How does a binder hold on to a surface where nonpolar side chains and exposed backbone lie among charged groups? It has to cover the oily parts without stripping water from a polar group and leaving it with no partner. That is the problem at this site on a glyoxalase from an Anaerolineae bacterium, and the binder is a nanobody. All structures and binding effects here are computed predictions, with no experimental measurement behind them.

Target sequence: MFISGVHHIQLTAPPGCEPDARAFYIGLLGLDEIPKPRSLQDRGGVWFRTGNCDLHISPRENDTPPGTNWHVALRVKNAEALRRKLQEAGARIDPAPEIPGWKRFFGYDPFGNKLEFLEIA

Starting nanobody: QVQLQESGGGLVQAGGSLKLSCTASGLTISSYTMGWFRQIARKKREFVASIDRYTGYENYLDSVKGRFIISRDDAKNTLYLQMNSLKPEDTAVYYCAATRGALFVKLAELYDYWGQGTQVTVSS

Co-folded model of the target and the binder:
Amino acid sequence: MFISGVHHIQLTAPPGCEPDARAFYIGLLGLDEIPKPRSLQDRGGVWFRTGNCDLHISPRENDTPPGTNWHVALRVKNAEALRRKLQEAGARIDPAPEIPGWKRFFGYDPFGNKLEFLEIA
Amino acid sequence: QVQLQESGGGLVQAGGSLKLSCTASGLTISSYTMGWFRQIARKKREFVASIDRYTGYENYLDSVKGRFIISRDDAKNTLYLQMNSLKPEDTAVYYCAATRGALFVKLAELYDYWGQGTQVTVSS
């Protein structure tokens, strides 16, 4: 009753991350950037639209890397084509255990954030 | 003024090893994506290895995987390439390079700073 959905996901990156975030999330993944609210314009970071949920890349105050037990899962239309595109760009790609009916793999953004890319028919 | 200076090249027998060094001044290597490229006369520079600026993730040319190891010493501001099991095909001038970018790290065009190169010659 009180929860109606996930509004957005926030991932972190080092200060000054915005150009590399745009290169990855717009250039390789094809997401659209969305404007931050005026009240947050002085803060670093960049926001993207992922369909039904937004993704925020926010500068972290320290250099603590992302935990290894966390990842965001993104629906994709052609997982194999995206995997090859990311691999050609030099991104880290890890295989994922098989789940019948799912085409999936793990990839990492430039900042070390783990992403699952999955295609379900 | 950024300077990258390679050293450690030379003549070595096939199957041998060499360790290349690249000392940087005017930049802090831990803040850059660092790469090694090589060039045989009159050919394009070929990607050999890189280490990413944010994560330290390593990329290698397929033909050198398992034989070459990129590493760095942040305290000495020095990049290394350990080259093992050398083959005559590895004969080339080896270049150290740096970029602020984090994508397309295998493309020489994306690197902003380059060293002078060091010759590696592998005899059969």
């Amino acid at each position: 009753m009180f929860i109606s959905g996930v509004h957005h996901i926030q991932l972190t990156a080092p200060p000054g991350c915005e150009p590399d975030a745009r290169a990855f999330y717009i250039g390789l993944l094809g997401l659209d950037e969305i404007p931050k609210p005026r009240s947050l314009q002085d803060r670093g970071g960049v926001w993207f639209r992922t369909g039904n949920c937004d993704l925020h890349i926010s500068p972290r105050e320290n250099d603590t890397p992302p935990g290894t037990n966390w990842h965001v899962a993104l629906r994709v239309k052609n997982a194999e084509a995206l995997r090859r595109k990311l691999q050609e760009a030099g991104a880290r790609i890890d295989p994922a255990p098989e789940i019948p009916g799912w085409k999936r793999f793990f990839g990492y953004d430039p900042f070390g954030n783990k992403l699952e890319f999955l295609e379900i028919a | 003024q950024v300077q990258l200076q390679e050293s450690g090249g030379g003549l070595v027998q096939a199957g041998g090893s060499l360790k290349l060094s690249c000392t940087a001044s005017g930049l802090t290597i831990s803040s850059y994506t660092m790469g090694w490229f090589r060039q045989i006369a009159r050919k394009k520079r070929e990607f050999v290895a890189s280490i990413d600026r944010y994560t330290g993730y390593e990329n290698y040319l397929d033909s050198v995987k398992g034989r070459f190891i990129i590493s760095r010493d942040d305290a000495k501001n020095t990049l290394y390439l350990q080259m093992n099991s050398l083959k005559p095909e590895d004969t080339a001038v080896y270049y150290c390079a740096a970029t602020r970018g984090a994508l397309f790290v295998k493309l020489a065009e994306l690197y902003d700073y380059w060293g002078q190169g060091t010759q590696v010659t592998v005899s059969s």

Numbering is sequential along each chain and follows no antibody scheme. In the starting model, the nanobody's CDR2 loop sets Y54 against target P14, D20, P110 and F111, with a hydrogen bond to D20. Its neighbours T55, Y57 and N59 meet target F111, R92 and G90, respectively. From CDR3, A102 rests on target P110, L103 on A23, F24 and L28, and F104 on L28 and A89.

Each candidate is built from and compared with the reference, the best design so far.

## Candidate 1: R53K

What happens when R53K exchanges one positive side chain for another in CDR2?

Result: Predicted binding is stronger, and this becomes the reference. The arginine only grazes target D20, whereas the lysine forms a salt bridge with it. The compact ammonium group may be easier to place against the carboxylate in this setting.

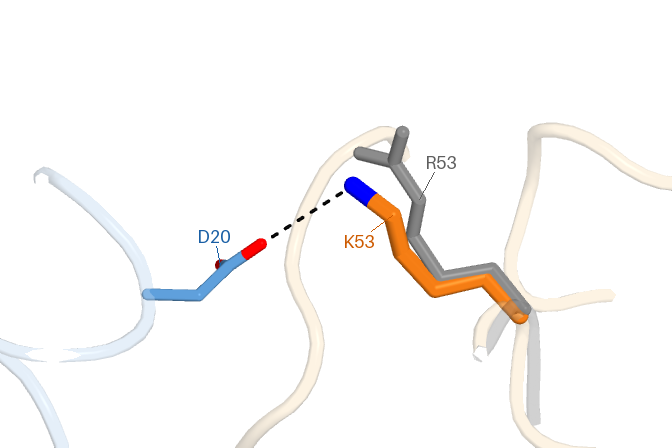
R53K beside target D20, with the old side chain in gray, the new one in orange and the target in blue. Throughout, dashed lines are the polar contacts of just the one model drawn; only those that persist from model to model count as bonds in the text.

## Candidate 2: Y54F, G101E, A102V

What do Y54F in CDR2 and G101E and A102V in CDR3 do together?

Result: Predicted affinity decreases sharply, so the reference stays. F54 keeps the ring's packing but has no hydroxyl, and the hydrogen bond to target D20 disappears. V102 meets target D20 and P110 as alanine does, while E101 finds no lasting partner. The missing bond and a new acid near D20 are both plausible causes, and this candidate cannot separate them.

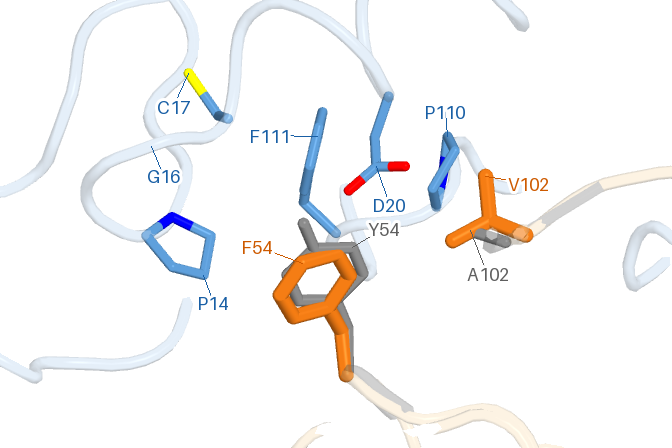
Y54F and A102V with target P14, D20, P110 and F111.

## Candidate 3: Y57L

How does the design respond when Y57L replaces a CDR2 ring with a branched aliphatic chain?

Result: It underperforms by a wide margin in silico and is dropped. Leucine still lies against target R92, but binder N59 loses its packing and hydrogen bond at target G90, and binder A102 leaves target D20. A flat ring suits arginine's planar guanidinium, and here it may also keep neighbouring contacts aligned.

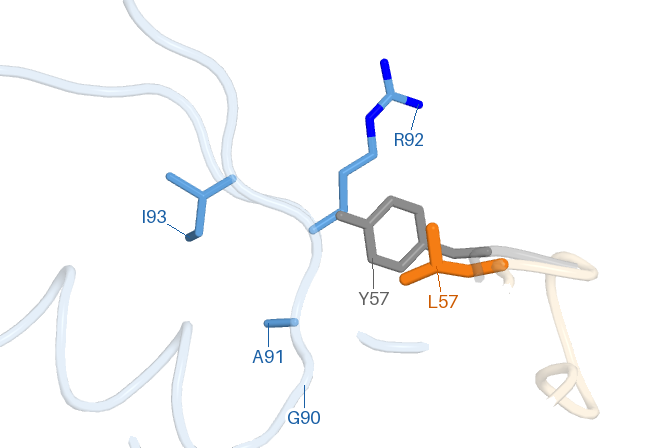
Y57L with target G90, A91, R92 and I93.

## Candidate 4: S31R, D52N, G101S

What follows from one substitution in each CDR: S31R, D52N and G101S?

Result: Predicted binding is improved, and all three are carried forward. Position 31 has no stable contact before or after. Position 52 trades a glancing contact with target G90 for one with P110, position 101 still brushes target D20, and binder L103 gains packing on target P110. These small shifts explain little. Losing an acid and adding a base may suit the approach to D20, but no single substitution can take the credit.

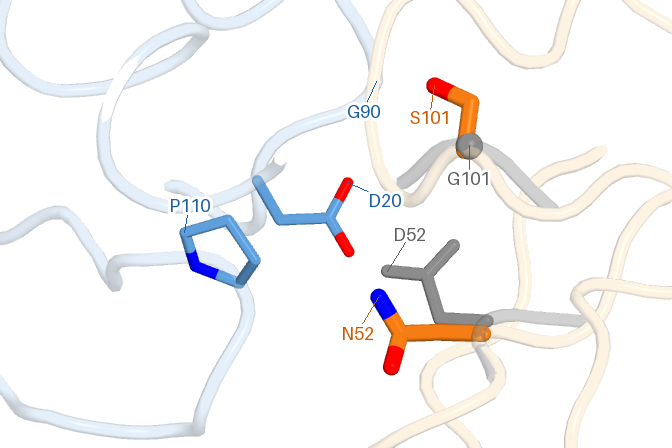
G101S and D52N with target D20, G90 and P110.

## Candidate 5: K53G

What if K53G removes this CDR2 side chain altogether?

Result: Predicted binding is much weaker, and lysine stays. The salt bridge to target D20 goes, and binder Y54 also leaves target D20 and P110, instead bonding to D63 and lying against T64 and P65. Glycine's flexibility may let the loop rearrange, and the new contacts apparently do not repay the loss.

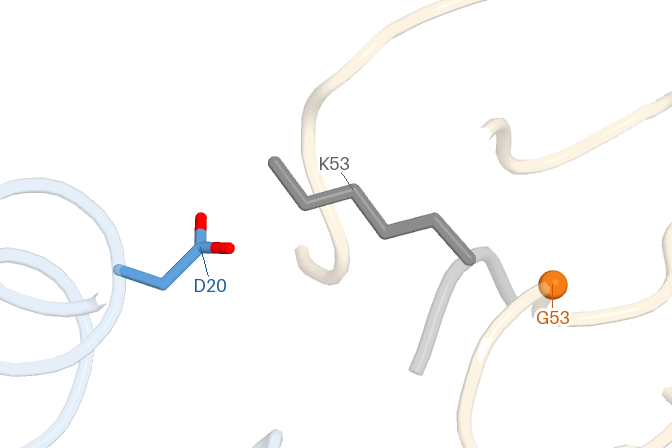
K53G beside target D20.

## Candidate 6: K53R

How does K53R, a return to the starting residue, fare in the present reference?

Result: Predicted binding is essentially unchanged, and the reference keeps lysine. The salt bridge to target D20 fades to a marginal contact, and binder A102 stops packing against D20. The contacts do not explain why this costs so little, given candidate 1. Perhaps the substitutions adopted since then make a nearby positive charge sufficient.

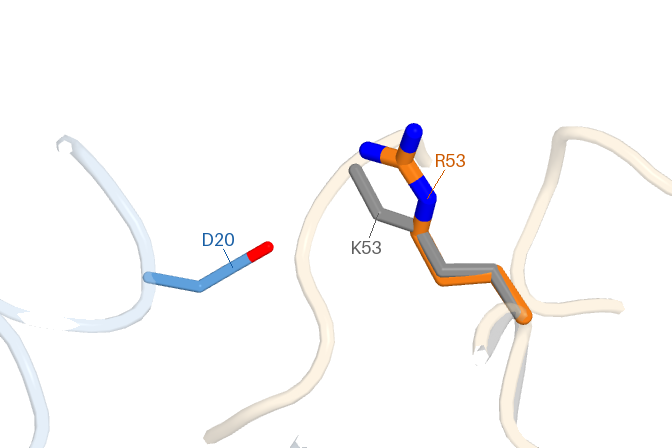
K53R beside target D20.

## Candidate 7: K53H, Y54M, Y57W

What comes of changing three CDR2 contacts at once, with K53H, Y54M and Y57W?

Result: The combination is predicted to weaken binding greatly and is set aside. In the reference, these positions supply a salt bridge and a hydrogen bond to target D20, along with ring packing on P14, P110, F111 and R92. The candidate cannot be placed reliably on the target, so its contacts are unknown and the blame cannot be divided.

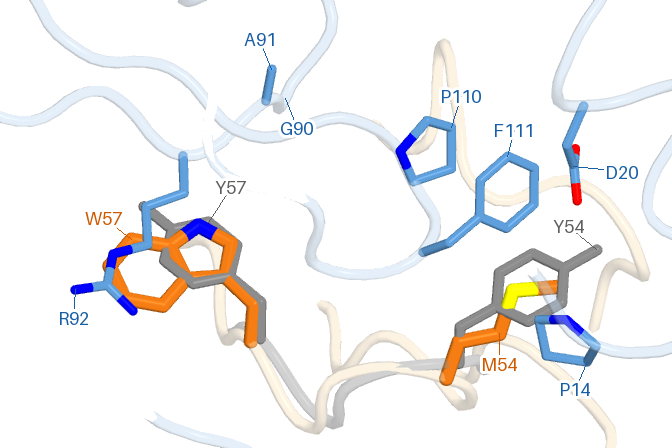
Y54M and Y57W with target P14, D20, R92, P110 and F111.

## Candidate 8: Y54V, L103F, V105I

Suppose Y54V shrinks a CDR2 side chain while L103F and V105I enlarge two in CDR3: which way does the prediction move?

Result: Predicted binding is greatly reduced, and the reference stands. V54 retains target P14 and F111 but loses D20 and P110. Binder F103 adds target A89, I105 reaches G90, and S101 bonds to D20. Meanwhile, binder A102 leaves target P110, and F104 shifts from target L28 to A23, losing its backbone hydrogen bond with A89. Added bulk may displace CDR3, though losing the tyrosine could matter as much.

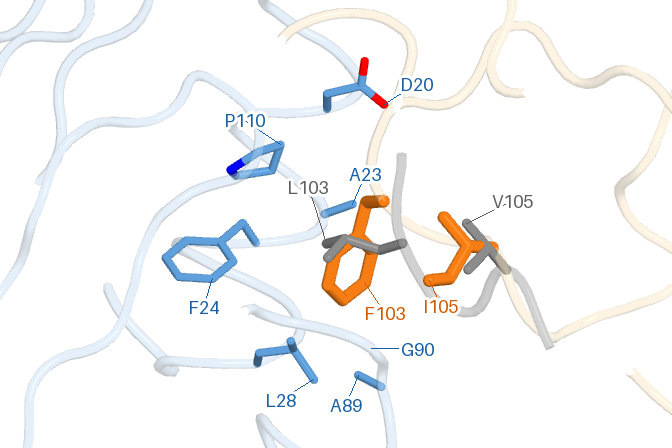
L103F and V105I with target A23, F24, L28, A89, G90 and P110.

## Candidate 9: V105P

What does a proline do in CDR3, introduced by V105P?

Result: Predicted affinity increases, giving a new reference. Valine only skims target A89, whereas proline settles against G90, although binder L103 gives up its contact with target P110. Glycine leaves its backbone open to a close approach by a small ring, and proline may also steady the loop in its bound shape.

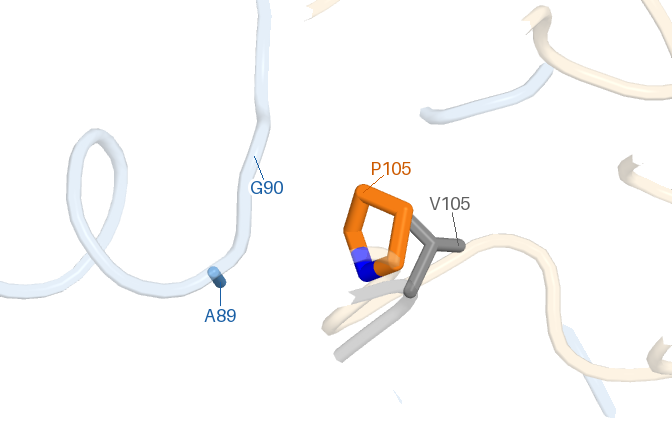
V105P with target A89 and G90.

## Candidate 10: K53R, R100N, S101D

What is the effect of K53R in CDR2 combined with R100N and S101D in CDR3?

Result: This candidate strongly underperforms in silico and is not kept. The salt bridge is lost, and all three new residues make only faint contact with target D20. Binder A102 comes away from target D20 and P110, while L103 regains P110. Removing a base and adding an acid beside a carboxylate probably creates repulsion, though the substitutions are not tested separately here.

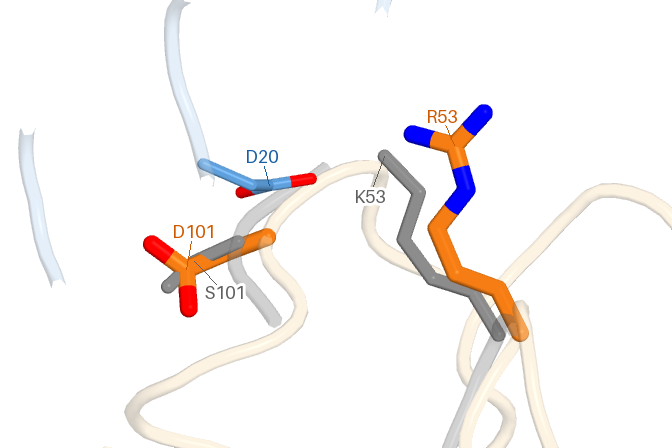
K53R and S101D beside target D20.

## Candidate 11: K53T

How does a short polar side chain, introduced by K53T, compare with lysine?

Result: Predicted binding is weaker, so lysine remains. Threonine makes no persistent contact where lysine pairs with target D20. Alongside the glycine and arginine variants, this suggests that position 53 benefits from length and positive charge.

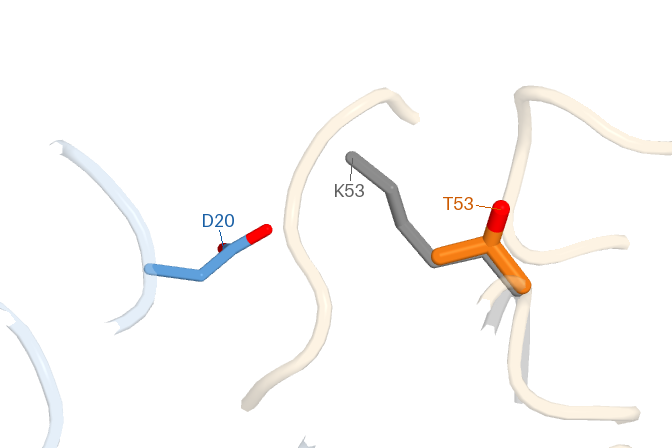
K53T beside target D20.

## Candidate 12: A102E

What happens when A102E puts a longer, acidic side chain in CDR3?

Result: The substitution is predicted to weaken binding, and alanine is retained. Glutamate still rests on target D20 and P110, but the hydrogen bond that the reference's A102 backbone makes to D20 is gone. Two neighbouring carboxylates likely repel each other enough to disturb it.

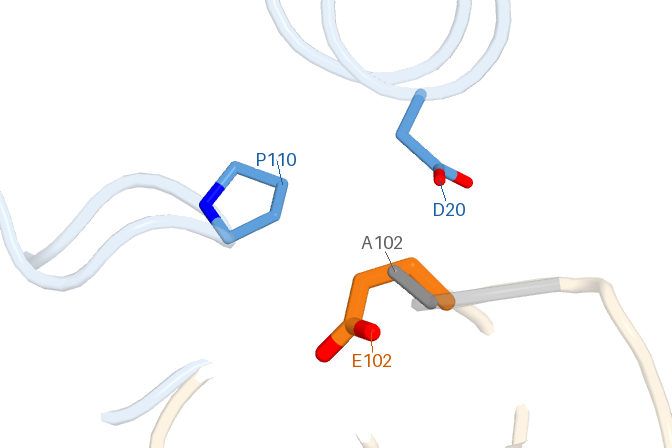
A102E with target D20 and P110.

## Candidate 13: Y54L, Y57W, F104L

Where do Y54L, Y57W and F104L, at three aromatic positions, take the design?

Result: Predicted affinity decreases steeply, and none is adopted. The reference uses Y54 on the patch around target D20 and F111, Y57 on target R92, and F104 on target L28 and A89. No trustworthy bound arrangement emerges for the candidate. The shapes of these rings may matter, but their separate roles cannot be read here.

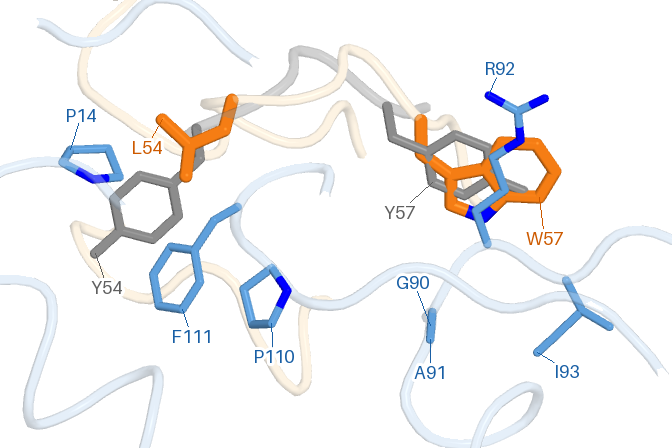
Y54L and Y57W with target P14, R92, P110 and F111.

## Candidate 14: R31D, K53R, P105V

What if R31D reverses a CDR1 charge while K53R and P105V restore two starting residues?

Result: Predicted binding is reduced, and the reference holds. Position 31 still has no settled contact. R53 lacks the salt bridge to target D20, V105 exchanges packing on target G90 for a light touch on A89, and binder A102 loses its packing on target D20 and P110. Undoing the proline plausibly contributes, given candidate 9, but the other substitutions may too.

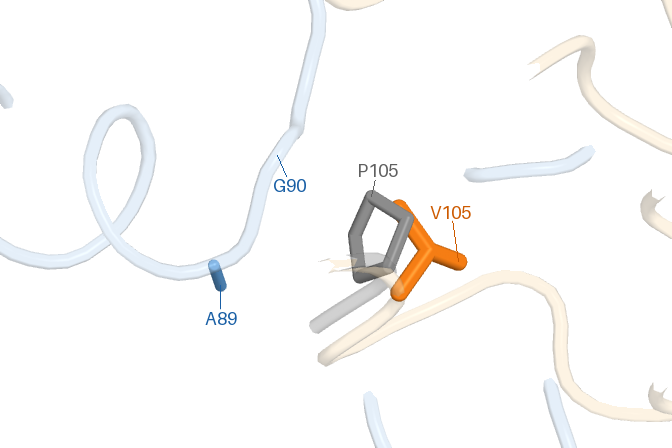
P105V with target A89 and G90.

## Candidate 15: K106F

What does K106F, trading a CDR3 charge for an aromatic ring, do to the prediction?

Result: Predicted binding is about the same, so the substitution is not kept. Lysine has no regular partner on the target, while phenylalanine lies against target G90. An added contact evidently need not bring a predicted gain.

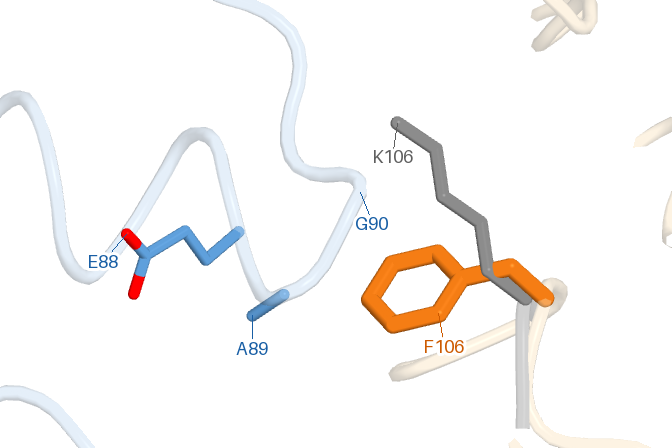
K106F with target E88, A89 and G90.

## Candidate 16: N59L

How does N59L, replacing a CDR2 amide with a hydrocarbon of similar size, turn out?

Result: Predicted affinity is roughly unchanged, and asparagine stays. N59 sits against target G90 and bonds to its backbone, whereas leucine scarcely reaches it. That hydrogen bond may be worth little more than the bonds to water it replaces.

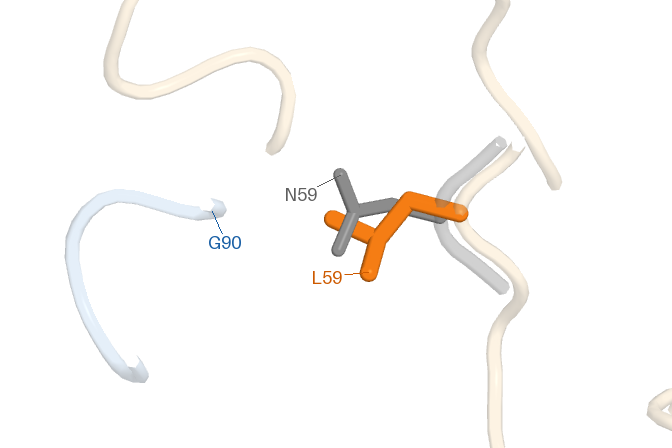
N59L beside target G90.

## What the predictions favor

The best design overall is candidate 9, which carries S31R, D52N, R53K, G101S and V105P. It far outperforms the starting nanobody in silico, and its interface is modelled with confidence.

Final sequence: QVQLQESGGGLVQAGGSLKLSCTASGLTISRYTMGWFRQIARKKREFVASINKYTGYENYLDSVKGRFIISRDDAKNTLYLQMNSLKPEDTAVYYCAATRSALFPKLAELYDYWGQGTQVTVSS

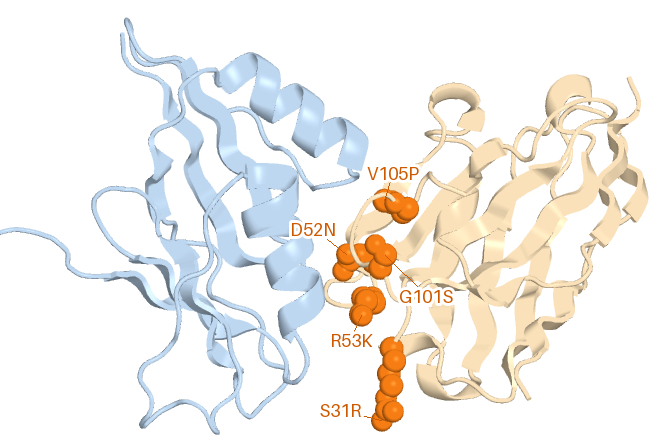
The final complex, with the target in pale blue, the binder in pale orange and side chains that differ from the start as orange spheres.

Around target D20, the predictions favor positive charge and hydrogen-bond donors. That means a long basic side chain at binder position 53, with lysine matching or beating arginine, and tyrosine at 54, whose hydroxyl bonds to D20 while its ring covers target P14, P110 and F111 beside binder T55. Every candidate replacing Y54 fares far worse, although each also carries other substitutions. At binder position 102, a small neutral alanine is favored over glutamate.

Elsewhere, they favor binder Y57 against target R92, hydrophobic L103 and F104 on the helical patch of target A23, F24, L28 and A89, and proline at 105 against target G90. Positions 103 and 104 are never varied alone, so their exact needs are less certain, while 59 and 106 each tolerate the hydrophobic replacement tried.

The predictions argue against new acids near target D20, short uncharged residues at binder position 53, leucine at 57, and replacing several of the interface's rings at once.